Side-chain changes in a nanobody against an Acinetobacter DUF3887 protein

The target was the DUF3887 domain-containing protein from Acinetobacter sp. ANC 3832.

Target sequence: MPLSACEKIKDTILNKLEAQIPESSTAQNEKAEQLYHAVIQRDIGNIHTLVGPNIRVELDQKPDVLKAVFEILPNYEAKNPSIVMTMKAIEPPLGKVTKIGYKYDYPNQPILFSVVYKGHDGGDEIVGFWVQPL

Starting nanobody (VHH), numbered sequentially rather than by an antibody scheme: QVQLVESGGGLVQPGGSLRLSCAASGFTFSDYIMNWYRQVPGQGLEWVTSIDTRGNTLYADSVKGRFTVSRDNPKSTVSLQMNSLKPEDTGVYYCMAKQSAPLGLSHWGQGTQVTVSS

Binding was never measured; every structure and outcome described here was computed.

Round 1. The change G104P fell in the binder's CDR3 loop, where glycine made backbone hydrogen bonds with F129 and V131 in a strand of the target. In the presence of G104P, predicted binding appeared greatly diminished, and the starting design remained the running best. No reliable bound arrangement emerged. Proline lacks a backbone NH and restricts the shape of the chain, so it probably could not pair with the target strand as glycine had.

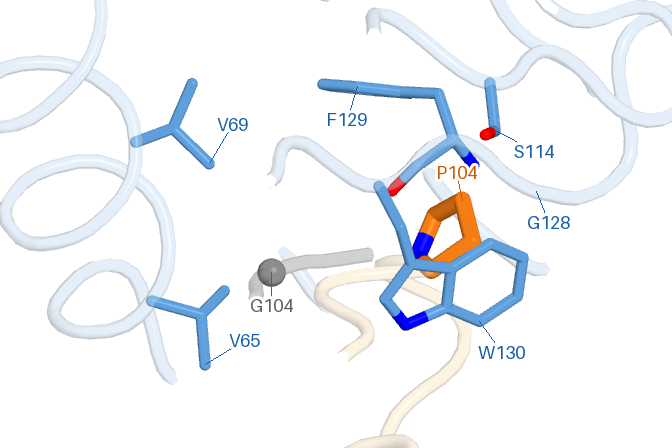
G104P laid onto the earlier design's pose near target F129 and W130, with the old side chain gray, the new one orange and target residues blue. In every panel, a dashed line is a polar contact in that particular model; only those that persist from model to model count as bonds in the text.

Round 2. L103N replaced a CDR3 leucine that rested against target V65, L66 and F129. On this prediction, L103N would make binding far weaker, and it was set aside. The binder could not be placed with any certainty. A likely reason was that the polar amide would have to shed water to sit among hydrophobic side chains that offered no hydrogen bonds in return.

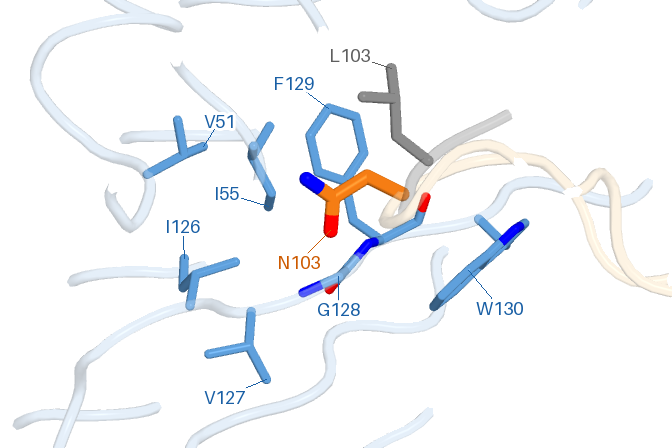
L103N superimposed on the earlier design's pose, with target I55, V127, F129 and W130.

Round 3. P102S+L105F altered two CDR3 residues. Binder P102 had lain against the helix residues I55 and E58 of the target and made a backbone hydrogen bond with its F129, while binder L105 had touched target A68. Following P102S+L105F, the modelled complex showed severely impaired binding, with no dependable pose, and the pair was dropped. Serine may have given up useful packing, or phenylalanine may have been too bulky; the two effects could not be separated.

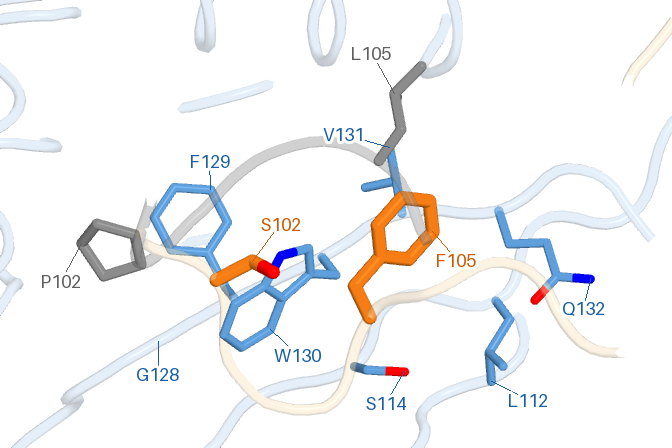
P102S+L105F overlaid on the earlier design's pose, with target S114 and F129 through Q132.

Round 4. L105V shortened the binder leucine beside target A68. Bearing this substitution, the binder was predicted to bind with about the same strength, so leucine stayed. Valine still touched A68 and also reached target I72. This nonpolar helix surface apparently accepted either aliphatic side chain, and the added contact brought no clear advantage.

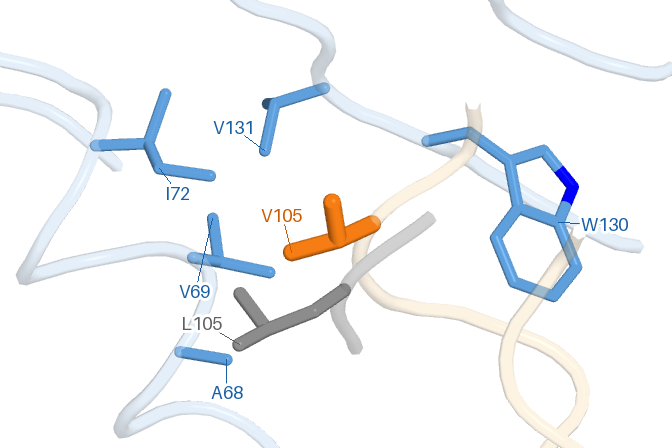
L105V beside target A68, V69 and I72.

Round 5. A101P replaced a CDR3 alanine that leaned on target E58. With A101P, the computed hold on the target tightened, and this variant became the running best. The proline packed against target W130 instead. Its ring suited an aromatic neighbor, and it may also have stiffened the loop in a shape fit for binding, reducing the freedom lost on forming the complex.

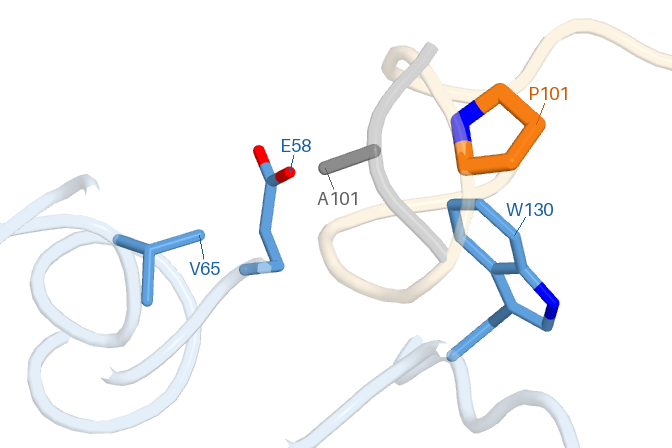
A101P with target E58, V65 and W130.

Round 6. L103W+S106T was made on the A101P design. Binder L103 had sat against target V65, L66 and F129; binder S106 had touched target W130 and paired through its backbone with V131. The prediction amounted to a large loss for binding, and neither change was kept. No trustworthy complex was obtained. Tryptophan might have overfilled the space between helix and strand, and threonine might have crowded the paired backbones, but neither was tested alone.

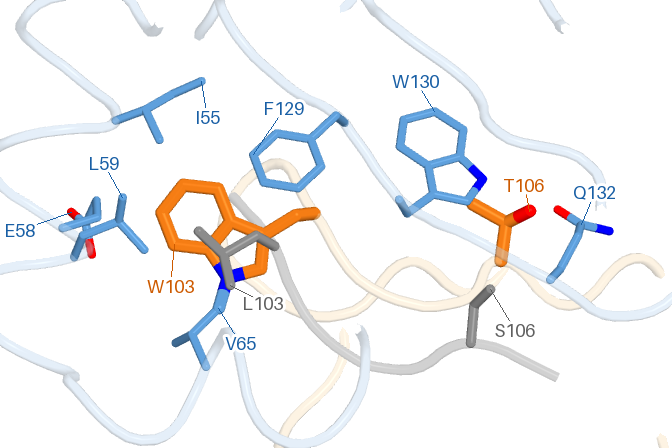
L103W+S106T among target I55, L59, V65, F129 and W130.

Round 7. K98W+G104M changed the binder lysine that lay on target W130, close to the like charge of target K99, and the glycine that paired with target F129 and V131. In the presence of both changes, modelled binding appeared sharply diminished, and the running best stood. The variant had no well-defined bound position. Any relief from charge repulsion was presumably outweighed by added bulk at one or both sites.

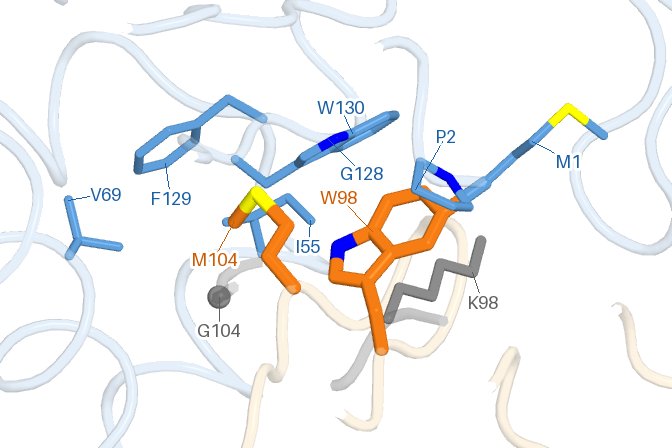
K98W+G104M with target I55, V69, F129 and W130.

Round 8. L105W replaced the binder leucine that, in the running best, contacted target A68 and I72. On this prediction, L105W would make binding much weaker, so it was discarded. The model did not settle on a credible complex. Since valine had been tolerated here and the pair containing phenylalanine had not, the site seemed to have room for a modest aliphatic group but not a large aromatic one.

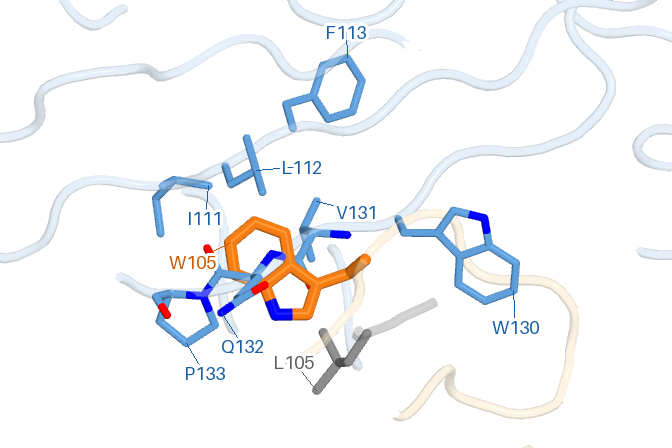
L105W laid onto the earlier design's pose, with target L112, W130, V131 and Q132.

Round 9. S106I changed the binder serine that touched target W130 and hydrogen-bonded to the backbone of V131. Following S106I, the complex showed heavily impaired binding in the prediction, and serine was retained. Isoleucine kept both local contacts, but the binder's framework lost others: W47 left target E91 and P92, and W108 lost its backbone hydrogen bond to target Q132. A side chain branched at its first carbon, as threonine also was, may have shifted how the whole nanobody sat.

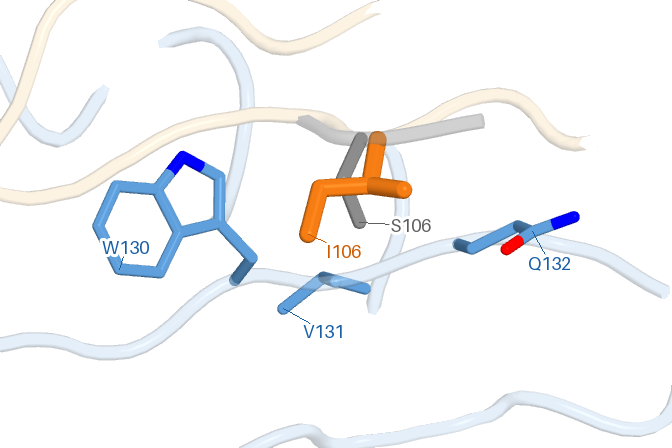
S106I next to target W130, V131 and Q132.

Round 10. L58V+G104N shortened a CDR2 leucine that rested on P92 in a target loop and replaced the binder glycine paired with target F129 and V131. Bearing these substitutions, the binder was expected to bind far less strongly, and they were not carried forward. Its placement was too uncertain to yield contacts. The earlier results at position 104 cast suspicion on the asparagine, although L58V could have contributed.

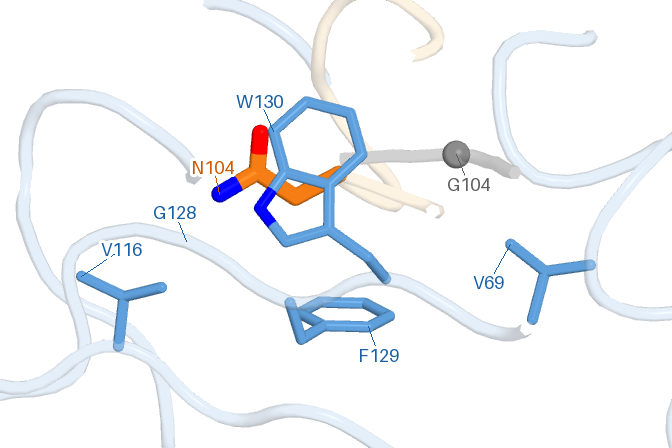
G104N, from L58V+G104N, superimposed on the earlier design's pose with target V69, G128, F129 and W130.

Round 11. P102Y+S106Q changed the binder proline against target I55 and E58 and the binder serine against target W130, both also backbone partners of the target strand. With P102Y+S106Q, the predicted hold tightened, and the pair joined A101P in a new running best. Tyrosine kept the backbone bond to target F129 and spread across N54, I55, E58, P93 and L94. Glutamine preserved the contacts with target W130 and V131 and added a hydrogen bond to S114. Elsewhere, binder S100 gained hydrogen bonds to target E58 and W130, and framework Y37 packed against target E91. A broad ring and a long polar arm plausibly reached surfaces that the shorter residues could not, though the credit belonged to the pair.

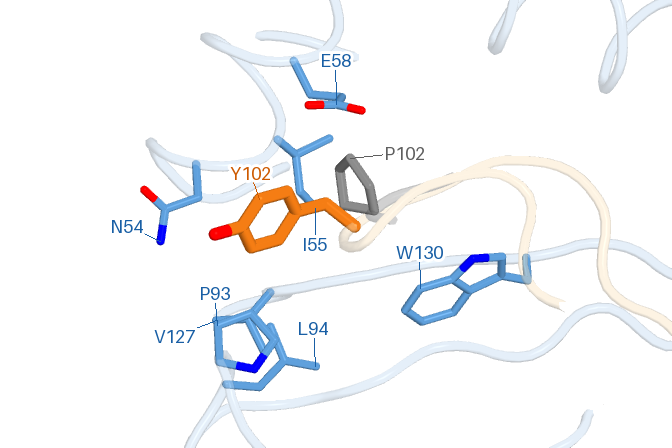
P102Y, from P102Y+S106Q, with target N54, I55, E58, P93 and L94.

Round 12. L103D+Q106S replaced binder L103, which now touched target E58, L59, V65 and F129 and made a backbone hydrogen bond to W130, and removed the glutamine bonded to target S114. As computed, this was a major loss for binding, and the running best was unchanged. No convincing pose was found. Serine had served at position 106 before, so the likelier cause was a negative charge set among hydrophobic residues and near target E58, but this pair did not isolate it.

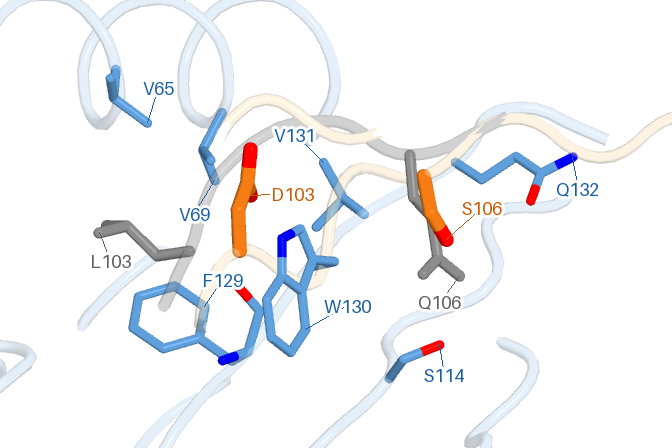
L103D+Q106S overlaid on the earlier design's pose, with target V65, S114, F129 and W130.

Round 13. P101F replaced a binder proline that by now only grazed target E58, P93, L94 and W130. In the presence of P101F, predicted binding appeared essentially unaffected, and proline was kept. Phenylalanine packed on target P93, while binder K98 came close to the like-charged target K99. The new packing may have been offset by that repulsion or by lost loop stiffness.

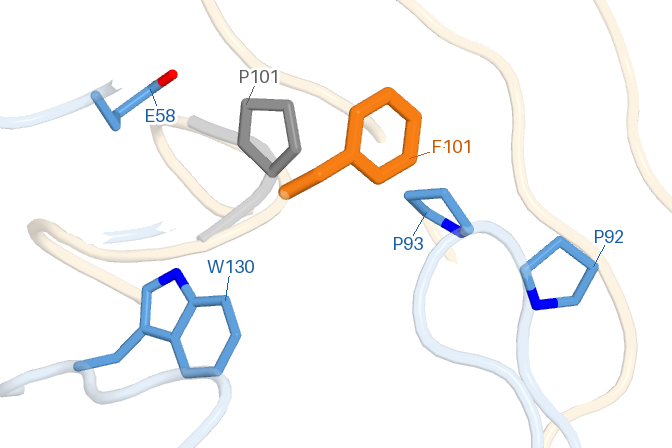
P101F with target E58, P92, P93 and W130.

Round 14. L103A trimmed the binder leucine lying against target E58, L59, V65 and F129. On this prediction, L103A would make binding stronger, and it entered the running best. Alanine still touched target F129, kept the backbone hydrogen bond to W130 and added one to E58, while binder L105 gained contact with target V69. A small nonpolar group may have let the Y102-bearing loop settle more snugly, without burying the polar atoms of asparagine or aspartate.

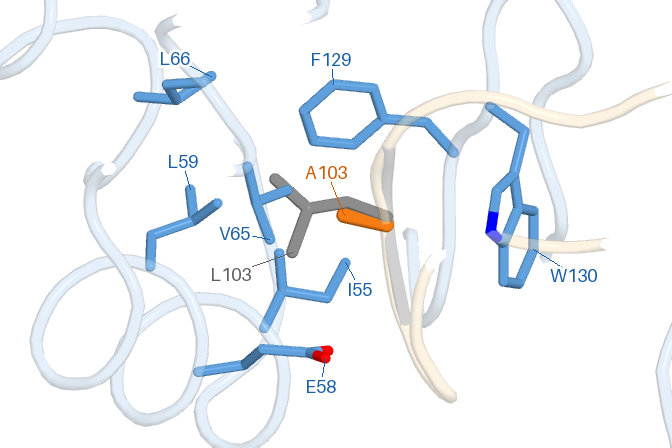
L103A among target I55, E58, L59, V65 and F129.

Round 15. Y102H+G104S changed the binder tyrosine spanning target N54, I55, E58, P93 and L94 and the glycine paired with target F129 and V131. Following Y102H+G104S, the modelled complex showed greatly impaired binding, and the pair was rejected. The bound arrangement was again unresolved. Histidine offered a smaller, more polar ring, and even serine may have been too large at position 104; either could have been responsible.

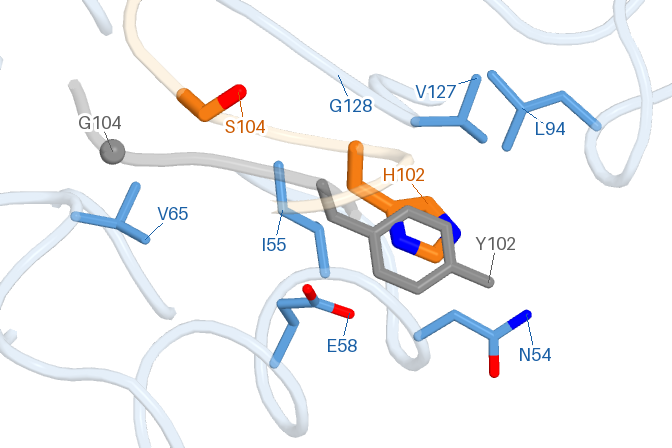
Y102H+G104S with target N54, I55, E58, L94 and G128.

The best design overall came from round 14 and carried A101P+P102Y+L103A+S106Q. It was predicted to bind far better than the starting nanobody, with a well-defined interface.

Final sequence: QVQLVESGGGLVQPGGSLRLSCAASGFTFSDYIMNWYRQVPGQGLEWVTSIDTRGNTLYADSVKGRFTVSRDNPKSTVSLQMNSLKPEDTGVYYCMAKQSPYAGLQHWGQGTQVTVSS

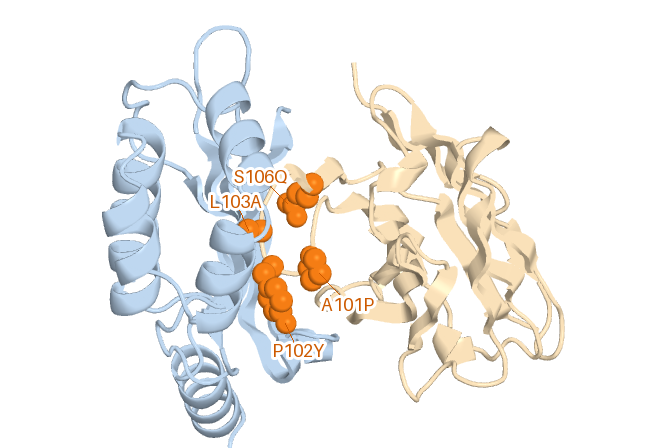
The whole final complex, with the target pale blue, the binder pale orange and the side chains that differ from the start as orange spheres.

For this target, the predictions favored a CDR3 whose backbone paired with the strand from F129 to V131, through binder positions 102, 104 and 106. Glycine was preferred at 104: every variant without it fared far worse, although only proline was tried alone. Position 103 did best with small, nonpolar alanine against target F129, and position 105 took leucine or valine against target A68 and I72. Tyrosine at 102, covering the target's I55 helix and P93 loop, was favored together with glutamine at 106, which reached target S114. At 101, proline improved on alanine, and phenylalanine later did about as well.

Around this core, binder Y37, L45, W47 and L58 covered target M87, E91 and P92, binder K98 formed a salt bridge with target E91, and binder W108 hydrogen-bonded to target Q132; none of these was varied alone. The predictions argued against asparagine at 103, tryptophan at 105 and isoleucine at 106. Paired changes suggested, less firmly, also avoiding charge or great bulk at 103, phenylalanine at 105 and threonine at 106.